# Fitting an antibody to the helical face of DivK

A surface that mixes exposed leucines with charged and polar side chains poses a double problem: a binder must cover the hydrocarbon without stranding the polar groups away from water or a hydrogen-bonding partner. Such a site lies on the polar-differentiation response regulator DivK from Rubripirellula, and the binder here is an antibody Fv. All structures and outcomes below are computed, with no measurements behind them.

Target sequence, possibly one domain of the protein: MNLLLIDDNSDKFTPQFDSPDFSTVPESAIATLIALDECEEQQLHTHGAHRLAEYPVDRPWVLCIDDDAEFLHGLKLKLQQRGYDVVRAHEGEEGYKFAFKFNPVMILLDLHMPHTTGEEVLAQLRQHPDTSRIPVVIMTGLNEHGLELRMHSLGAHQVFRKPVPLDALADAVDHYLNNA

Starting Fv: VH: DVQLQESGPSLVKPSQTLSLTCSVTGDSIKGKLWSWIRKFPGNRLEYMGYVVDGSSGGYNPSLKSRISITRDTSKNQYYLDLNSVTTEDTATYYCANGPLDYWGQGTLVTVSA VL: DIVLTQSPATLSVTPGNSVSLSCRASQSVSNYLHWYQQKSHESPRLLIKFASTLESGIPSRFSGSGSGTDFTLSINSVETEDFGMYFCQQLNDNFLTFGGGTKLEIK

Here is the predicted structure of the unmutated complex.
Amino acid sequence: MNLLLIDDNSDKFTPQFDSPDFSTVPESAIATLIALDECEEQQLHTHGAHRLAEYPVDRPWVLCIDDDAEFLHGLKLKLQQRGYDVVRAHEGEEGYKFAFKFNPVMILLDLHMPHTTGEEVLAQLRQHPDTSRIPVVIMTGLNEHGLELRMHSLGAHQVFRKPVPLDALADAVDHYLNNA
Amino acid sequence: DVQLQESGPSLVKPSQTLSLTCSVTGDSIKGKLWSWIRKFPGNRLEYMGYVVDGSSGGYNPSLKSRISITRDTSKNQYYLDLNSVTTEDTATYYCANGPLDYWGQGTLVTVSA
Amino acid sequence: DIVLTQSPATLSVTPGNSVSLSCRASQSVSNYLHWYQQKSHESPRLLIKFASTLESGIPSRFSGSGSGTDFTLSINSVETEDFGMYFCQQLNDNFLTFGGGTKLEIK
Repeated sequence: MNLLLIDDNSDKFTPQFDSPDFSTVPESAIATLIALDECEEQQLHTHGAHRLAEYPVDRPWVLCIDDDAEFLHGLKLKLQQRGYDVVRAHEGEEGYKFAFKFNPVMILLDLHMPHTTGEEVLAQLRQHPDTSRIPVVIMTGLNEHGLELRMHSLGAHQVFRKPVPLDALADAVDHYLNNA
Repeated sequence: DVQLQESGPSLVKPSQTLSLTCSVTGDSIKGKLWSWIRKFPGNRLEYMGYVVDGSSGGYNPSLKSRISITRDTSKNQYYLDLNSVTTEDTATYYCANGPLDYWGQGTLVTVSA
Repeated sequence: DIVLTQSPATLSVTPGNSVSLSCRASQSVSNYLHWYQQKSHESPRLLIKFASTLESGIPSRFSGSGSGTDFTLSINSVETEDFGMYFCQQLNDNFLTFGGGTKLEIK
């Protein structure tokens, strides 16, 4: 049995000024999140179930935040092909909660989302010590003057303009995680 | 662990071009935004501009067409060129990353006849 | 073209006492305001992000407050290592600007 128990007590977010080690999050909680994301993928598509039976958390995992489900599907497959586990968030608030609670090694973040924008998510991530150092790559269809300077000044590692090849995003993930 | 170091002349004559290099170690400059800032003798800081992959960067309007910031990813370096300098360009010049949380040590450039 | 006005220009303090430094923006910058320290012969060092978020590794005697146009950097029980220049910087415009600075010196 490789589908782990769901441990979700994140109904209330309370900031901590101590910087707890990312290893303090139970590995089973991260594995459960990854498994639930994979179950969502299987329900949307006809895939074999053997991947759901085994879910070791021995690979780095990446959080992808975008309201475009079709884009996220292709991005997940590409990143899995590169050896990463992937969790998808379809809203900014959900994405922030996943980042805070489960501490991904990297975030791919869309700027234009309903309710909570990607700029707001980036600013929130940088204001909390537990998330302030997670690498963030921006993916955006927005074309505003000064956008690149503002995103990098807020702490983004890189900004890609949509449409962007999935290989370019995967190369960026490889670059920032392998150069550390 | 990112380290930045400025290099270039400490003395430049008026009307010449001031050319500086920032050497970056501990990280690749590819994909990221890199900045030039200067501090005048009265301790005033001025953000001069930046360069980033896939774009020509952006410049402080007060410097208009006098400034150019370029990069060479194979050397992991980026550069400042400031044309037609006057004594009012005498300052300590800093390179820094996009969020401005990593700065070089600074290099004093004096513009004098 | 957001102008940041810092006051006072110079502040003399005896170590152990507390101080507050002011930064006023010509128009709202929301909470997109950072504070930097620069000691003699050193590069600027980021202290406070987003008006009130303490940067990792900065002593807790530093704190920031404010939003919109009025911002304050506070130093509780100033230590001798705290003397130097302090700058605010805004990033709510499409270009970055700095305040004129406050020099903190020993009384």

Numbering is sequential along each chain and follows no antibody scheme. At the start, heavy-chain L33, Y47 and Y50 and light-chain F95 and L96 surround target L149. Light-chain F50 lies against target A123, R126, Q127 and L154, while heavy-chain K32 reaches target H157 and Y176. Each variant is built on the running best and compared with it.

## The heavy-chain loops around target H152

The first variant carries heavy-chain P99S, and predicted affinity decreases relative to the starting design. Proline and serine both only graze target H152, S153 and G155 from CDR-H3, but heavy-chain K32 loses its contact with target H157. In this setting, proline's rigid ring may help position the neighboring loops.

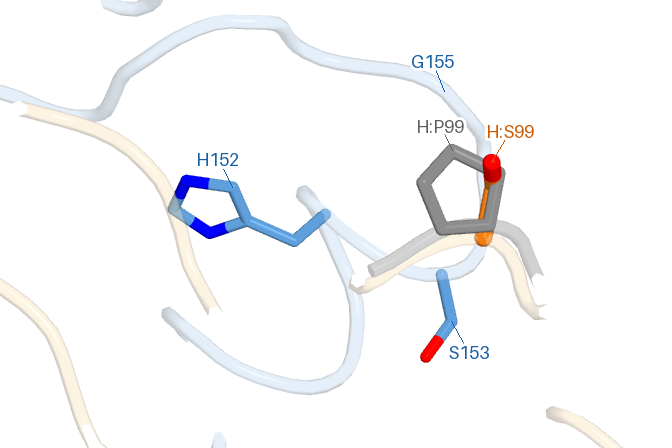
Heavy-chain P99S near target H152, S153 and G155, with the old side chain gray, the new one orange and target residues blue. Each close-up shows one of several predicted models, with close polar atoms joined by dashes; the description keeps to bonds found in a majority of the models.

Combining heavy-chain K32F, L33F and G98L leaves the Fv a far weaker predicted binder. Beforehand, heavy-chain K32 and L33 in CDR-H1 cover target H157, Y176, L149 and H152, and heavy-chain G98 skims target H152 and S153. The variant cannot be placed reliably, so crowding by the bulkier side chains is only a guess.

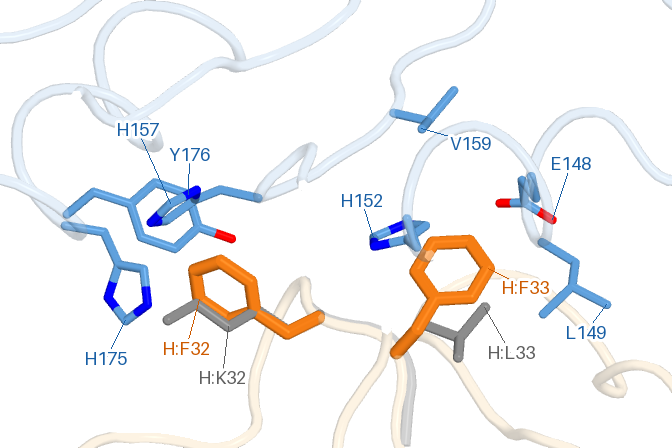
Heavy-chain L33F and K32F, laid onto the earlier pose, near target L149, H152, H157 and Y176.

## CDR-L3 and the heavy-chain rim

Engineered into the running best, light-chain D93S tightens predicted binding and is carried forward. Neither side chain at this CDR-L3 position touches the target steadily. Elsewhere, the backbone of heavy-chain K30 gains a hydrogen bond to target Y176, and light-chain L91 leaves target L154. These indirect changes do not clearly explain the gain.

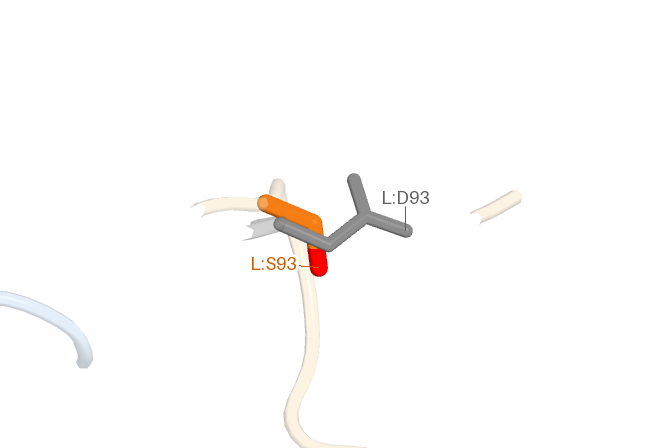
Light-chain D93S, with no target residue close enough to draw.

Following heavy-chain K30S and G98S, the modelled complex is less stable. Heavy-chain S98 rests on target H152 and hydrogen-bonds to its backbone, where glycine hardly reached. However, heavy-chain position 30 loses its backbone bond to target Y176, and heavy-chain K32 parts from target H157. The losses may outweigh the new bond.

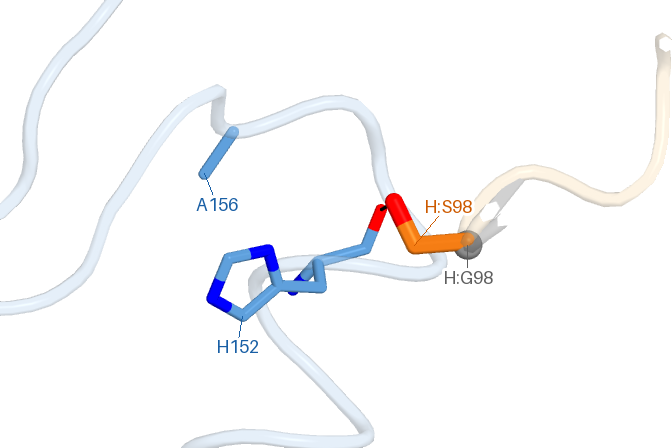
Heavy-chain G98S beside target H152 and A156.

Under heavy-chain K32G, the interface is expected to become weaker. Lysine lies against target H157 and Y176, whereas glycine only brushes target H152 and H157. The bond from heavy-chain K30 to target Y176 also disappears. Lysine's long hydrocarbon stem probably supplies packing that nothing in this variant replaces.

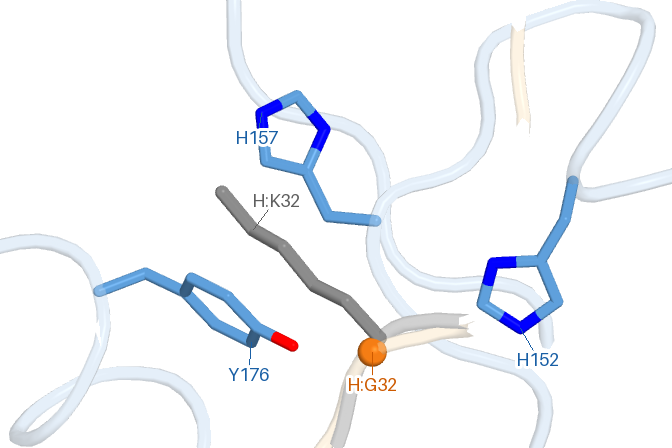
Heavy-chain K32G beside target H152, H157 and Y176.

Predicted affinity following heavy-chain G31Y and light-chain V29I turns out about unchanged. The tyrosine turns glycine's glancing approach into packing against target Q158 and H175, and heavy-chain V52 meets target H152, but heavy-chain K30 loses its bond to target Y176. Light-chain position 29 has no steady contact either way. Gains and losses may cancel, and neither swap is kept.

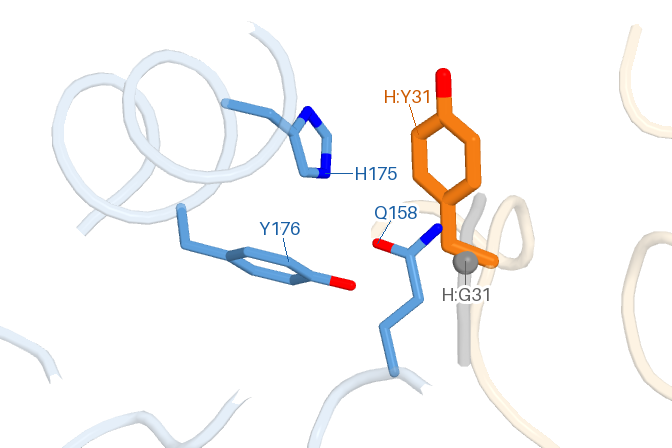
Heavy-chain G31Y beside target Q158, H175 and Y176.

## The aromatic contacts and their neighbors

The next variant pairs heavy-chain P99T with light-chain F50W, and predicted affinity falls far below the running best. Threonine settles against target S153, which proline only skimmed. The CDR-L2 tryptophan retains phenylalanine's contacts with target R126, Q127 and L154 but loses A123. Heavy-chain K30 and K32 also lose their hold around target H157 and Y176. Either swap could be disturbing how the Fv sits.

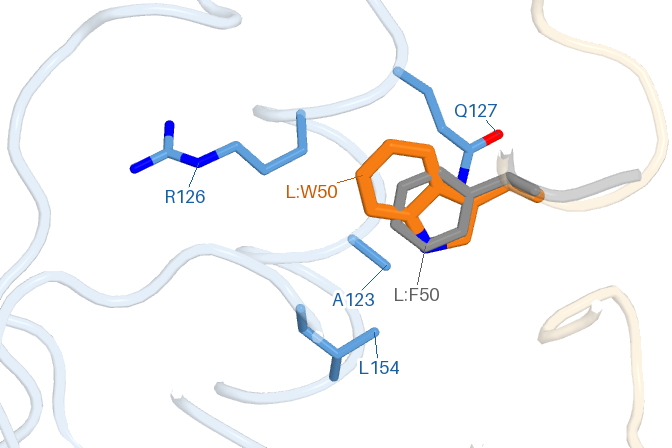
Light-chain F50W among target A123, R126, Q127 and L154.

Together, heavy-chain G31Y and K32G and light-chain F95W make the Fv a stronger predicted binder, and all three join the running best. Heavy-chain Y31 now spreads over target Q158, A172, H175 and Y176, while heavy-chain G32 trades lysine's packing for backbone hydrogen bonds to target Q158 and Y176. Light-chain W95 stays on target L149. New hydrogen bonds link heavy-chain D27 to target H175 and light-chain N92 to target R150, although heavy-chain K30 releases target Y176 and light-chain N94 leaves target H145.

Neither heavy-chain swap helped in its earlier variant. Glycine's flexibility may let the loop approach closely once tyrosine supplies the packing, but the tryptophan's share cannot be separated out.

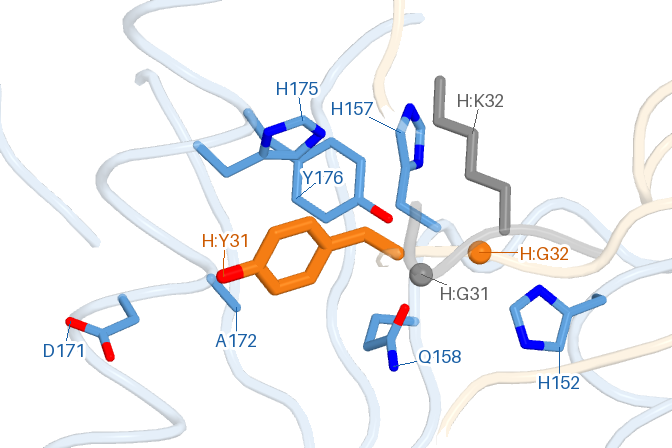
Heavy-chain G31Y and K32G near target H157, Q158, A172, H175 and Y176.

Introduced into this new running best, heavy-chain Y50M greatly loosens predicted binding. The CDR-H2 methionine still touches target L149 and adds E148, yet the whole Fv shifts. Heavy-chain L33 comes off target L149, light-chain Y32 comes off target A123, and light-chain S56 loses a hydrogen bond to target R133. Tyrosine's flat, rigid ring probably sets an orientation that a flexible chain cannot hold.

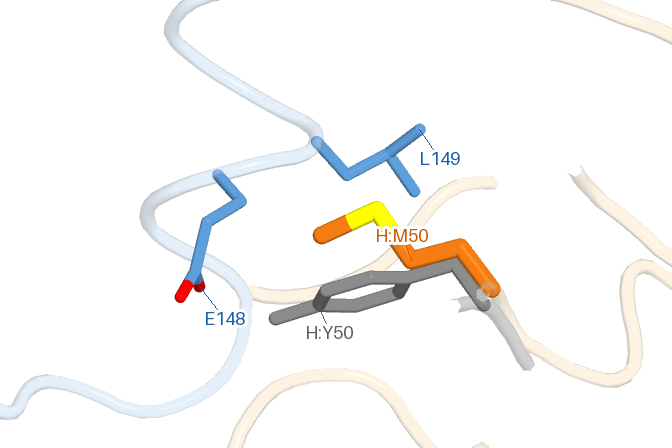
Heavy-chain Y50M near target E148 and L149, with the old binder laid onto the new pose.

## CDR-H1 and the cluster around target L149

After heavy-chain G32P and light-chain T53I and L96S, the computed complex is far less stable. Proline, which restricts the backbone and has no amide hydrogen, loses glycine's bonds to target Q158 and Y176. Serine scarcely reaches target L149, where leucine covered both it and S153, and isoleucine keeps threonine's contact with target Q127. Despite added contacts with target E148 and R150, heavy-chain Y31 loses target A172 and light-chain K49 loses its bond to target R126. Proline and serine are both plausible causes.

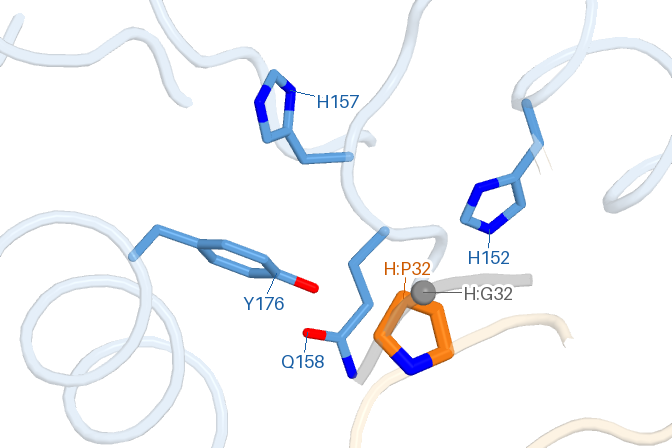
Heavy-chain G32P beside target H152, H157, Q158 and Y176.

With heavy-chain Y31L and L33Y, the interface is predicted to become much weaker. One swap removes the ring lying across target Q158, A172, H175 and Y176, and the other puts a ring where leucine meets target L149 and H152. No dependable structure emerges, so lost coverage and crowding remain only possibilities.

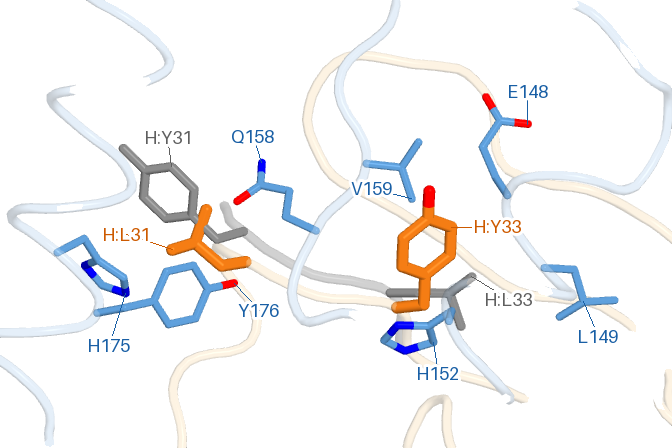
Heavy-chain Y31L and L33Y near target L149, H152, Q158, H175 and Y176.

## The surface around target L154 and Q127

Computed affinity following light-chain K49Y, F50V and L91N turns out far lower. In the running best, the framework lysine bonds to the backbone of target R126, the phenylalanine spans target A123, R126, Q127 and L154, and the leucine covers target S153 and L154. The variant's placement is too uncertain to read contacts from, though smaller or more polar side chains would plausibly shield target L154 less well.

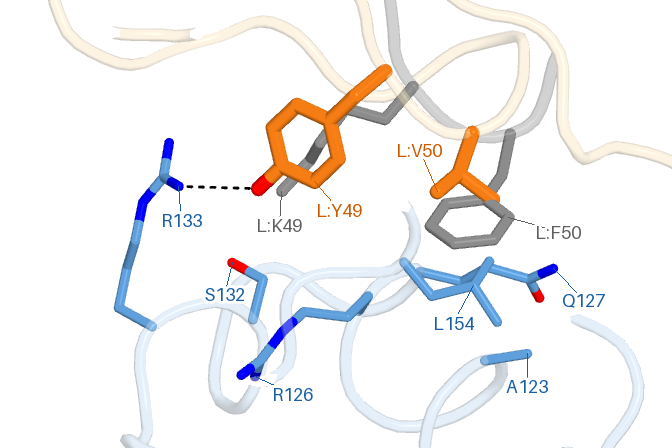
Light-chain F50V and K49Y near target A123, R126, Q127 and L154.

Another variant carries heavy-chain P99S and light-chain L91A, and predicted affinity increases relative to the running best. Both swaps are kept. Serine gives up proline's packing on target G155, and alanine retains target L154 while releasing S153. Elsewhere, heavy-chain L33 gains packing and heavy-chain Y50 a hydrogen bond at target E148, and light-chain Y32 settles against target E119. Heavy-chain Y31 leaves target Q158, and light-chain K49 and N92 lose their bonds to target R126 and R150.

The smaller residues may let the Fv seat differently. Since P99S alone was unfavorable at the start, the gain may come from L91A, from the pairing, or from their fit with swaps adopted since.

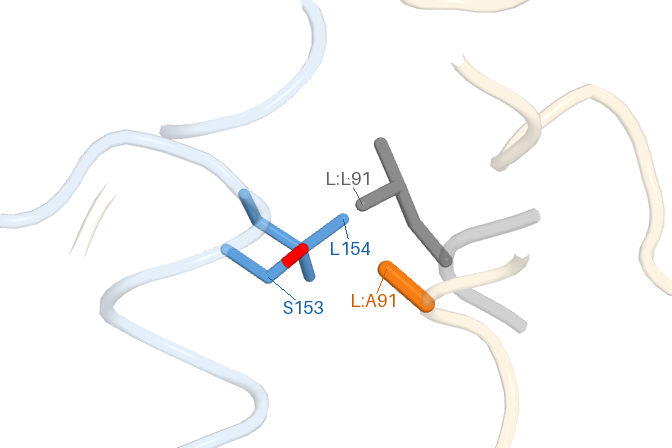
Light-chain L91A beside target S153 and L154.

Heavy-chain L33K with light-chain F50L and N92I leaves a much weaker binder in the prediction. Lysine brings a charge to where leucine touches target E148, L149 and H152. The light chain loses its ring over target A123, R126, Q127 and L154, along with an asparagine that only brushes target R150. The first two changes look costlier, but there is no trustworthy pose to support that reading.

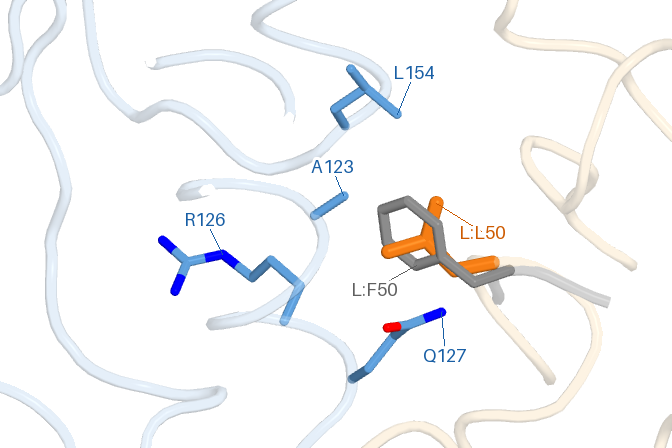
Light-chain F50L among target A123, R126, Q127 and L154.

Built into the running best, heavy-chain S99N and light-chain T53Q and L96M loosen predicted binding. Asparagine, like serine, hardly meets the target. Glutamine keeps target Q127 and adds a bond to the backbone of target R126, while methionine keeps target L149 but loses S153. Heavy-chain V52 and light-chain A91 pick up target E148 and S153, respectively. However, light-chain Y32 loses both its bond and its packing with target E119, and light-chain F50 leaves target A123, which may outweigh those additions.

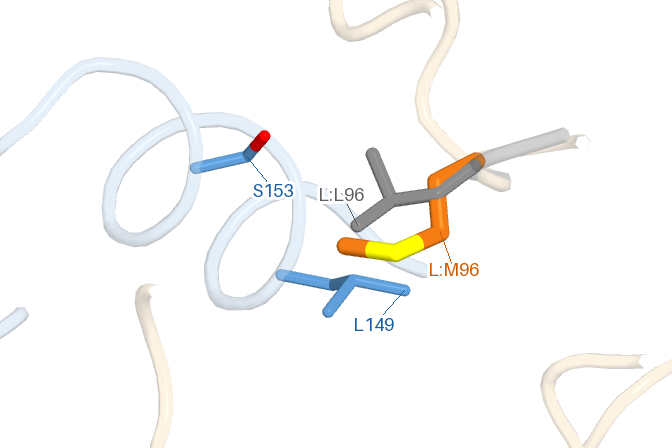
Light-chain L96M beside target L149 and S153.

## The whole interface

The best design overall carries heavy-chain G31Y, K32G and P99S and light-chain L91A, D93S and F95W. It is predicted to bind far better than the starting Fv, in a confidently modelled pose.

Final Fv: VH: DVQLQESGPSLVKPSQTLSLTCSVTGDSIKYGLWSWIRKFPGNRLEYMGYVVDGSSGGYNPSLKSRISITRDTSKNQYYLDLNSVTTEDTATYYCANGSLDYWGQGTLVTVSA VL: DIVLTQSPATLSVTPGNSVSLSCRASQSVSNYLHWYQQKSHESPRLLIKFASTLESGIPSRFSGSGSGTDFTLSINSVETEDFGMYFCQQANSNWLTFGGGTKLEIK

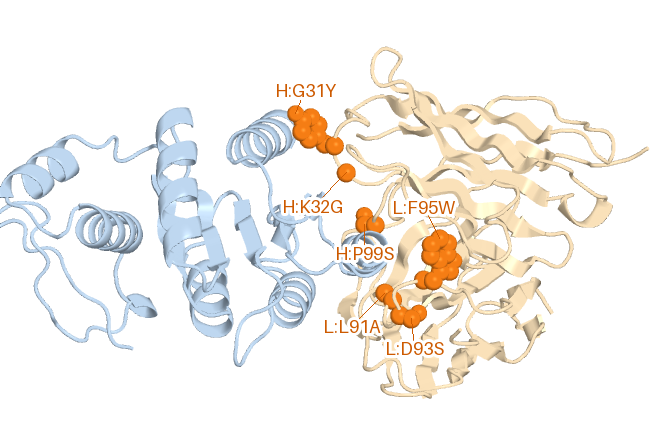
The final complex, with the target pale blue, the binder pale orange and side chains that differ from the start as orange spheres.

The predictions favor a nonpolar collar around target L149, formed by leucines at heavy-chain 33 and light-chain 96 and aromatic rings at heavy-chain 47 and 50 and light-chain 95. Heavy-chain Y50 has the clearest support, having been swapped on its own. Around target L154, they favor phenylalanine at light-chain 50 and a small alanine at light-chain 91, accompanied by serine at heavy-chain 99. Near target Y176, they favor tyrosine at heavy-chain 31 together with glycine at 32, whose backbone supplies hydrogen bonds.

The favored design also gives the polar groups partners. Heavy-chain D27 bonds to target H175 and N179, and light-chain N31, Y32 and N94 bond to target Q127, E119 and E144, respectively. Light-chain H34 and Q89 both engage target S153. Just outside the contacts, light-chain 93 fares better as serine than as aspartate.

The predictions argue against methionine at heavy-chain 50 and against glycine at heavy-chain 32 by itself. With less certainty, because these swaps come in groups, they also discourage rings or lysine at heavy-chain 33, proline at heavy-chain 32, side chains at heavy-chain 98, and replacements for light-chain F50 or L96.